# Side chains at the interface of a minibinder and an SRPBCC family protein

The target, an SRPBCC family protein from Cyanobacteriota (possibly a single domain of it): MILNFSFKLLAEGGKLLCQFSLYKTYRVVTTVPVDIVWRKLINLADMSWHPLFSQTDLPKGLIPKPGLIFQVVTRLTPIPIRVFVENVKPRELLSIRLLAIPGIEQRITYQIESTLCGSYISYSITLRGWLSPFIWWLIKPYSIKVADELVNAAAKFIY

The starting minibinder, 83 residues long: LEELFAEKKAQFKQQAKENGISEKDYQILLSRMERMFDKYKAKKEEWKAQGLYDEEDDEFDDVFFLDGIYYLLVRLVYKIANQ

A model of the two together, with the target as the first chain:
């Protein structure tokens, strides 16, 4: 089981303290080689493959590094969301944190592993904060598809 | 799902009582709670119809969202009580 939930409700001085958290991972196995999946993933200027994100303000060819801040637009609203590249391990890991809304912390992690026949991809979402249940309700149908759509988009570079 | 929601409504009623909000305010907040639950059910059926539903997560998602509704409404109870 890769879903985690914790809820703690405390009342102190007339204020509520609440910690919702969620960790969800989706996995896919593909014959697409690691290098090709990675190359597609780090092309952050092109989000046309992504089920939820429609565009970014990044120039073509920019290689993401830890500390890079940029904006994305989701398909849910025209309002840009600031995001932050948290960690990059070439051909292994890309981690991004979303900075947009008080009351929620969101991290997205892509992990890629080599297999005998191609690649094994893990797409993880971490949500924390009192808005987590409502944000999860909005993004869940898109989140289910992300790993599959990444692989589908990367596969086009083979053929 | 209905059983989980009934449990949360009972917990919410207890919170409203302990914080001494008026019956009128309680009924307003309860109506909001019921509308949020109805929207959640409708969206869940929409996901099922579109094949976007992961049944492995069903109970978790229900508990997670209902706790979210509960927290939001209890937060409003505390806000009203502290006016």
């Amino acid at each position: 089981m890769i879903l985690n939930f914790s809820f703690k409700l405390l009342a102190e001085g007339g204020k509520l303290l609440c910690q919702f958290s969620l960790y969800k991972t989706y996995r896919v196995v593909t014959t697409v080689p690691v290098d090709i999946v990675w190359r597609k993933l780090i092309n952050l200027a092109d989000m046309s493959w992504h089920p939820l994100f429609s565009q970014t303000d990044l120039p073509k060819g920019l290689i993401p590094k830890p500390g890079l801040i940029f904006q994305v637009v989701t398909r849910l609203t025209p309002i840009p969301i600031r995001v932050f590249v948290e960690n990059v391990k070439p051909r292994e890991l890309l981690s991004i944190r979303l900075l947009a809304i008080p009351g929620i912390e969101q991290r997205i992690t892509y992990q890629i592993e080599s297999t005998l026949c191609g690649s094994y991809i893990s797409y993880s979402i971490t949500l924390r904060g009192w808005l987590s249940p409502f944000i999860w309700w909005l993004i869940k149908p898109y989140s289910i598809k992300v790993a599959d759509e990444l692989v589908n988009a990367a596969a086009k570079f083979i053929y | 799902l209905e059983e989980l929601f009934a449990e949360k409504k009972a917990q919410f009623k207890q919170q409203a009582k302990e914080n001494g909000i008026s019956e009128k305010d309680y009924q307003i907040l309860l109506s909001r709670m019921e509308r949020m639950f109805d929207k959640y059910k409708a969206k869940k059926e929409e996901w099922k119809a579109q094949g976007l539903y992961d049944e492995e997560d069903d109970e978790f998602d229900d508990v997670f969202f209902l706790d979210g509704i509960y927290y939001l409404l209890v937060r409003l109870v505390y806000k009203i009580a502290n006016q």

The binder's third helix lay across a largely hydrophobic site that included target Phe5, Leu16, Phe20, Trp130, Phe134 and Trp136. Its second helix rested against target Trp137, and binder aspartates paired with target Lys24 and Lys140.

All structures and outcomes described here were computed, and none was measured. Each mutant was compared with the parent, meaning the best design up to that point, and every mutation was in the binder.

## The helices and the hydrophobic site

The first mutant, p.Ala42Glu, changed a second-helix alanine that had no consistent contact with the target. The modelled interaction stayed about the same, and the starting design remained the parent. The glutamate found no partner either, although binder Asp57 gained a salt bridge to target Lys140.

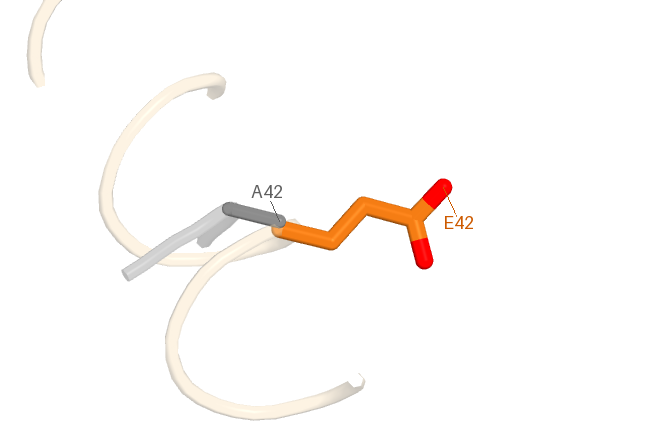
The site of p.Ala42Glu, with the old side chain in gray and the new in orange; target residues, blue in these close-ups, are too distant to appear here. Dashes in these pictures mark polar contacts in a single prediction; the text goes by what most predictions agree on, which may be fewer bonds.

In p.Phe64Thr, a small polar residue replaced a third-helix ring that sat among target Phe5, Phe20, Leu22, Ser132, Pro133 and Trp136. The modelled interaction became far weaker. The binder could no longer be placed reliably, plausibly because threonine was too short and polar to fill this hydrophobic pocket.

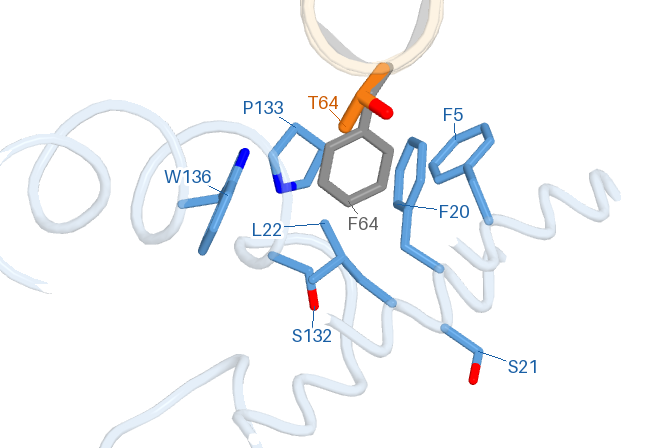
The p.Phe64Thr mutation with target Phe5, Phe20, Leu22, Pro133 and Trp136.

Two turns along, p.Tyr71Leu replaced a tyrosine that touched target Phe7, Leu9, Leu16, Cys18, Phe20 and Trp130. This weakened the modelled interaction. Leucine reached only target Cys18 and Phe20, suggesting that the patch needed the breadth of a ring as well as hydrophobicity.

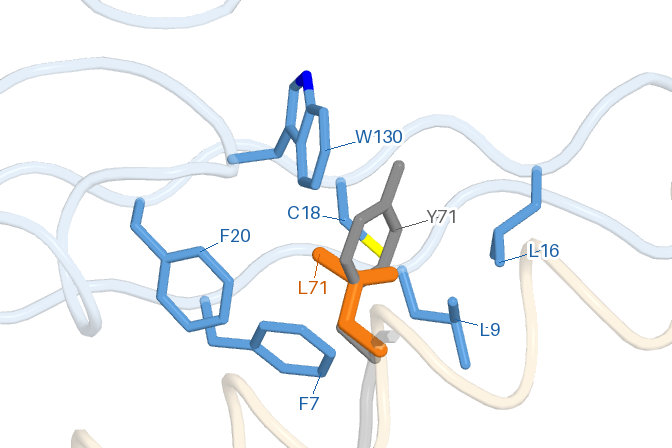
The p.Tyr71Leu mutation among target Phe7, Leu9, Leu16, Cys18, Phe20 and Trp130.

The mutation p.Phe65Met exchanged a third-helix ring lying against target Phe134 and Trp137 for a flexible chain. The modelled interaction held steady, and the parent was kept. Methionine met target Pro133 and Phe134, while binder Asp57 paired with target Lys140. One hydrophobic contact apparently made up for another.

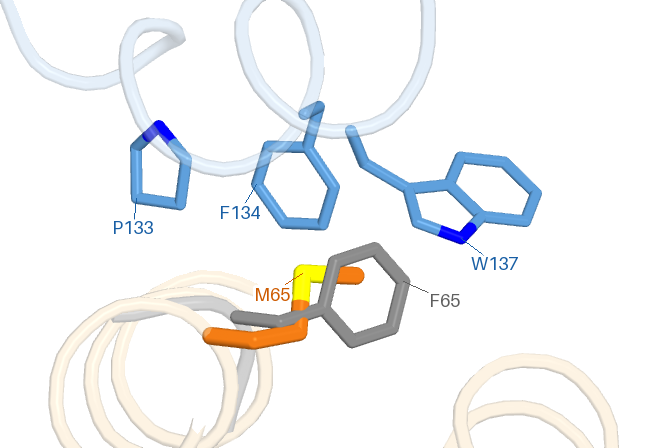
The p.Phe65Met mutation beside target Pro133, Phe134 and Trp137.

With p.Asp67Asn, a third-helix residue resting on target Phe5 and Phe20 lost its charge. There was little change in the modelled interaction, so the mutation was not retained. Asparagine touched target Phe7 and Phe20; with no salt bridge to lose, the charge probably mattered little.

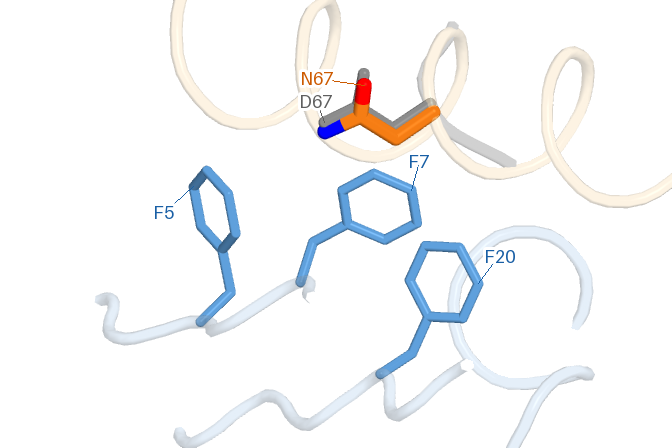
The p.Asp67Asn mutation near target Phe5, Phe7 and Phe20.

On the second helix, p.Lys39Leu replaced a lysine that only grazed target Trp137. The modelled interaction was much as before, and the parent stood. Leucine also just brushed that ring, presumably burying little extra surface. Elsewhere, binder Asp54 lost its salt bridge to target Lys24.

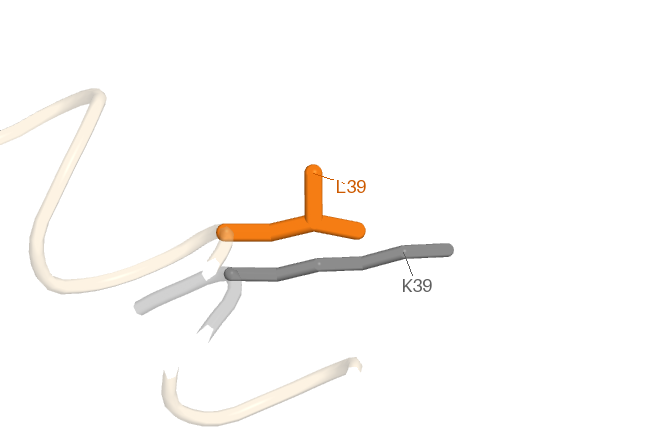
The site of p.Lys39Leu, with no target residue near enough to draw.

The double mutant p.Leu72Ala/p.Val74Phe altered third-helix residues that contacted target Phe134 and Leu16, respectively. Its modelled interaction roughly matched the parent's, and neither mutation was kept. Alanine still touched target Phe134, phenylalanine reached target Leu9 as well as Leu16, and the bridge from binder Asp54 to target Lys24 disappeared. The mutations may each have been neutral, or may have offset one another.

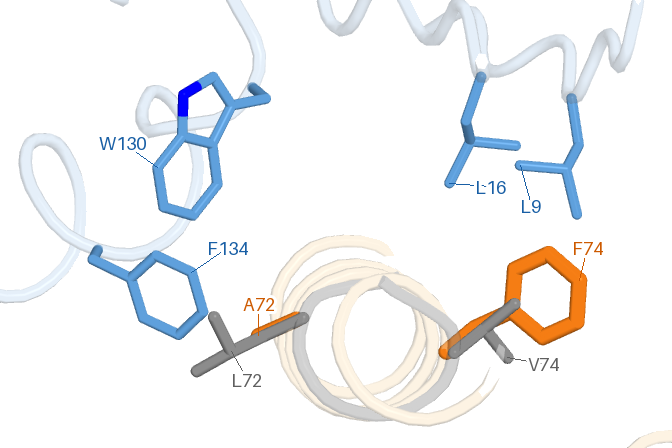
The p.Leu72Ala/p.Val74Phe pair with target Leu9, Leu16, Trp130 and Phe134.

In p.Ala42Glu/p.Ile69Leu, the earlier mutation away from the interface was combined with one at a third-helix isoleucine that skimmed target Phe134. The modelled interaction got stronger, and this mutant became the parent. Binder Glu42 made no lasting contact, and Leu69 remained at the fringe of target Phe134, so the contacts did not explain the gain. Since p.Ala42Glu alone had been neutral, the likely source was p.Ile69Leu or the combination.

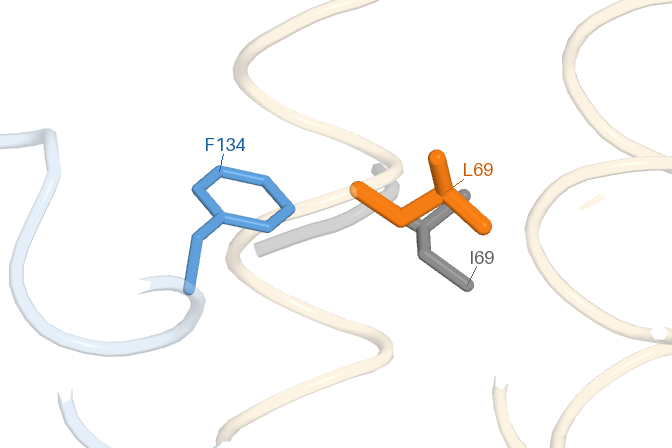
The p.Ile69Leu mutation next to target Phe134.

## The aromatic contacts and the binder's amino-terminal end

The mutant p.Phe60Trp/p.Asp67Glu enlarged two third-helix residues, the first touching target Leu3, Phe5 and Leu22 and the second target Phe20. The modelled interaction was essentially unchanged, and the parent stayed. Tryptophan kept only target Leu3, whereas glutamate touched target Phe5 and Phe20. Other contacts shifted too, with binder Tyr70 reaching target Phe7 and binder Leu72 leaving target Trp130, so gains and losses may have balanced.

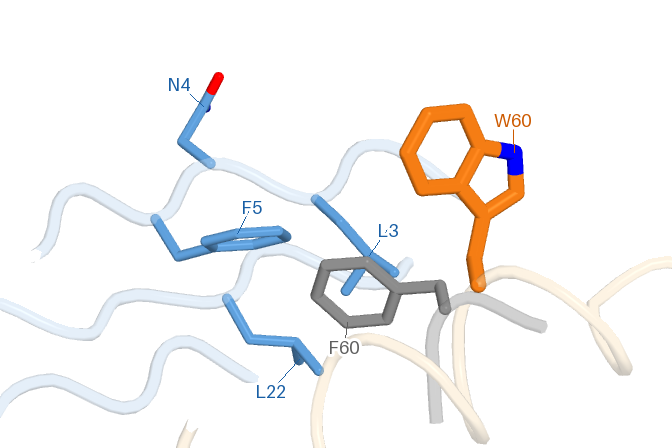
The p.Phe60Trp mutation with target Leu3, Asn4, Phe5 and Leu22.

Also on the third helix, p.Gly68Ser/p.Arg75Asn replaced a glycine in glancing contact with target Phe20, Pro133 and Phe134, and an arginine lying on target Trp130. A far weaker modelled interaction followed, with no dependable placement of the binder. Serine may have crowded a close approach, or asparagine may have been too short to cover the tryptophan; the two effects could not be separated.

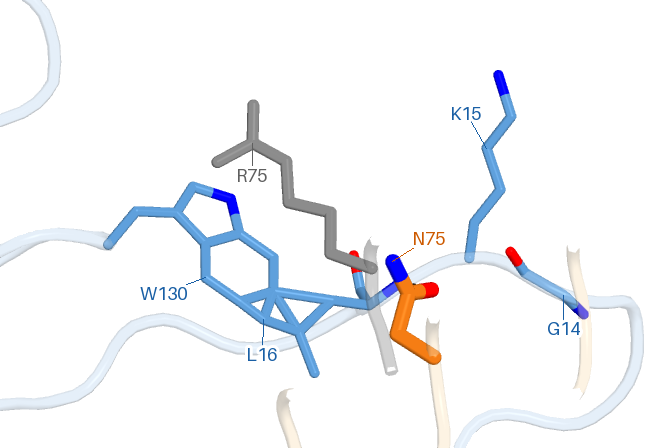
The p.Arg75Asn mutation with target Gly14, Lys15, Leu16 and Trp130.

In the first helix, p.Gln11Leu changed a residue without a regular target partner. It left the modelled interaction about where it was and was not adopted. Leucine likewise stayed clear of the target, which probably explained the outcome, though binder Tyr78 lost contact with target Gly14.

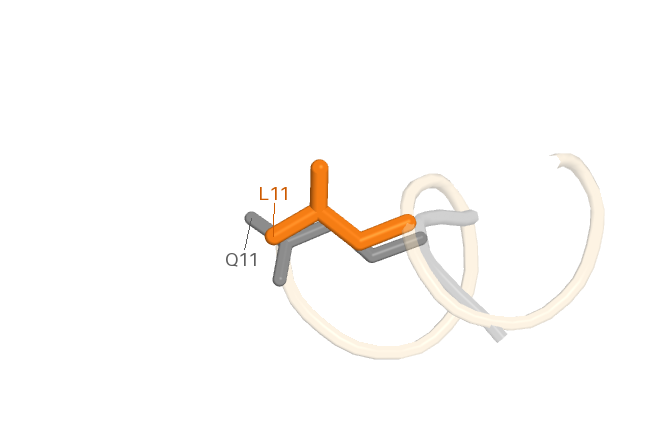
The site of p.Gln11Leu, with no target residue within drawing range.

The mutation p.Phe64Met returned to the ring enclosed by target Phe5, Phe20, Leu22, Ser132, Pro133 and Trp136. The modelled interaction got weaker. Methionine kept much of the pocket but lost target Phe20 and Ser132, and among other shifts, binder Met36 left target Phe134. Taken with the threonine mutant, this suggested that a flexible hydrophobic chain could only partly stand in for the ring.

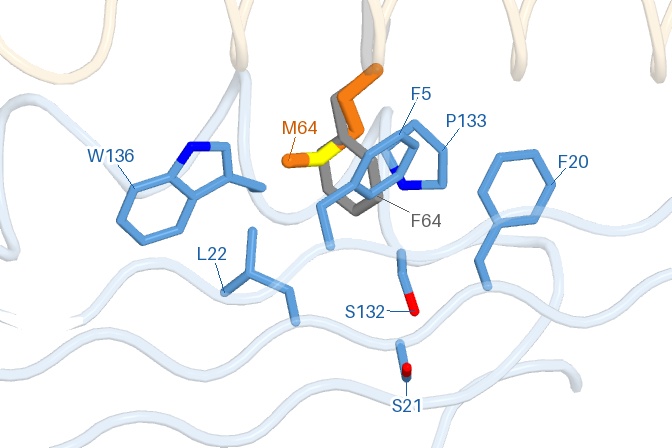
The p.Phe64Met mutation among target Phe5, Phe20, Leu22, Ser132, Pro133 and Trp136.

At the binder's amino terminus, p.Leu1Met replaced a leucine with no persistent target contact. The modelled interaction strengthened, and the mutation passed into the parent. Methionine did not engage the target either, leaving the gain unexplained by contacts.

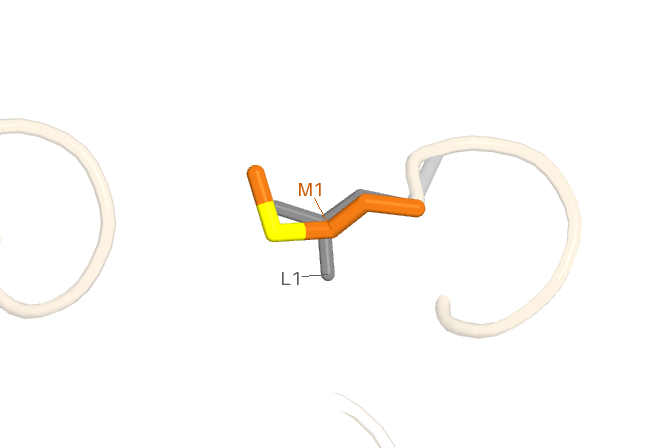
The site of p.Leu1Met, with no target residue close enough to show.

## The acidic patch and the flanks of the site

Early in the third helix, p.Asp58Glu lengthened an acidic residue that had no stable partner on the target. The result was a stronger modelled interaction and a new parent. Glutamate formed no lasting contact, and binder Tyr78 lost its contact with target Gly14. Neither fact explained the gain, though glutamate's greater preference for helices might have contributed.

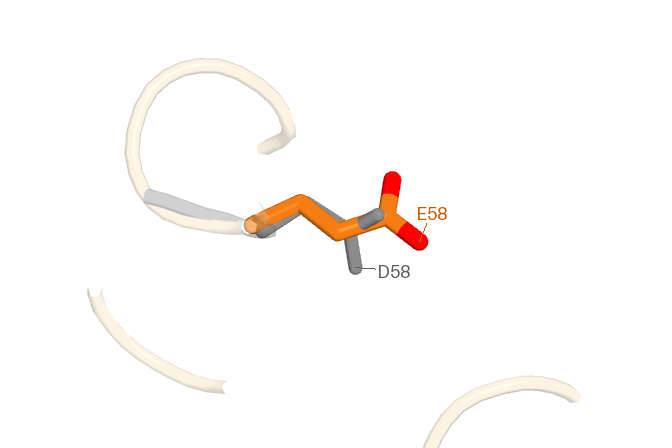
The site of p.Asp58Glu, with no target residue near enough to appear.

One turn away, p.Asp61Leu replaced an aspartate that hydrogen-bonded to target Trp136 and formed a salt bridge with target Lys140. The modelled interaction weakened sharply, and no reliable arrangement of the complex emerged. Leucine could make neither polar bond, which probably left those target groups without their partner.

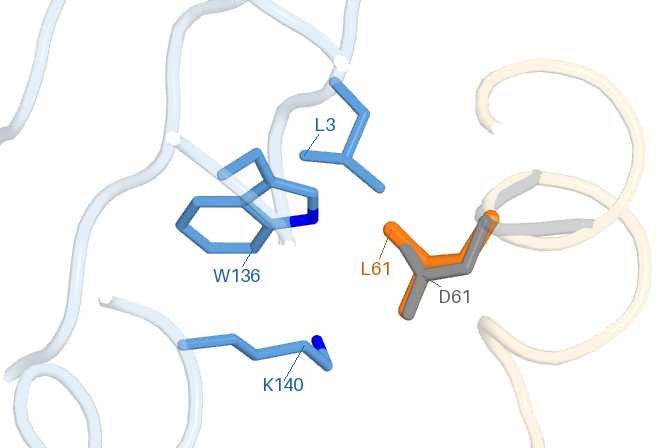
The p.Asp61Leu mutant laid onto the parent's pose, with target Leu3, Trp136 and Lys140.

The mutant p.Tyr40Ser/p.Tyr78Trp changed a second-helix tyrosine on target Trp137 and a third-helix tyrosine on target Leu16. Together they made the modelled interaction far weaker. Serine still touched target Trp137, but the new tryptophan merely grazed target Leu10. The salt bridges also rearranged: binder Asp61 took over target Lys24 from binder Asp54, and binder Asp57 lost target Lys140. Poorer packing at either flank could have been responsible, as neither mutation was tested alone.

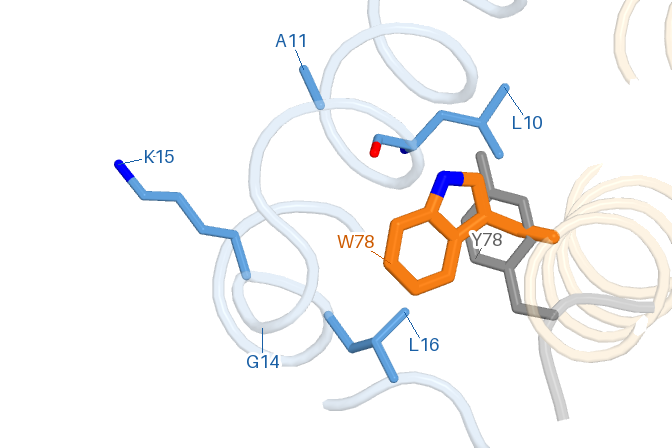
The p.Tyr78Trp mutation with target Leu10, Ala11, Gly14, Lys15 and Leu16.

## The whole interface

The best design carried p.Leu1Met/p.Ala42Glu/p.Asp58Glu/p.Ile69Leu. Its modelled interaction was far stronger than the starting design's, and its interface was predicted with confidence.

Its sequence: MEELFAEKKAQFKQQAKENGISEKDYQILLSRMERMFDKYKEKKEEWKAQGLYDEEDEEFDDVFFLDGLYYLLVRLVYKIANQ

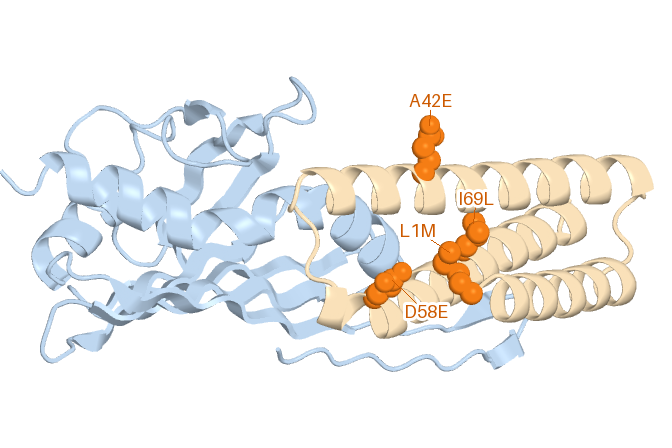
The final complex, with the target in pale blue, the binder in pale orange and the side chains that differ from the start as orange spheres.

The predictions favored large aromatic side chains at binder positions 64 and 71: phenylalanine in the pocket around target Phe20 and Trp136, and tyrosine across the patch around target Leu16 and Trp130. They also favored aspartate at binder position 61, facing target Trp136 and Lys140. Around these anchors, binder Asp54 and Asp57 supplied further salt bridges, and the second helix covered target Trp137.

Binder positions 39, 65 and 67 tolerated the replacements tried, and the predicted gains came from residues with little or no target contact. The changes to avoid, by these predictions, were removing the ring at binder position 64 or 71, making position 61 hydrophobic, and introducing either p.Gly68Ser/p.Arg75Asn or p.Tyr40Ser/p.Tyr78Trp.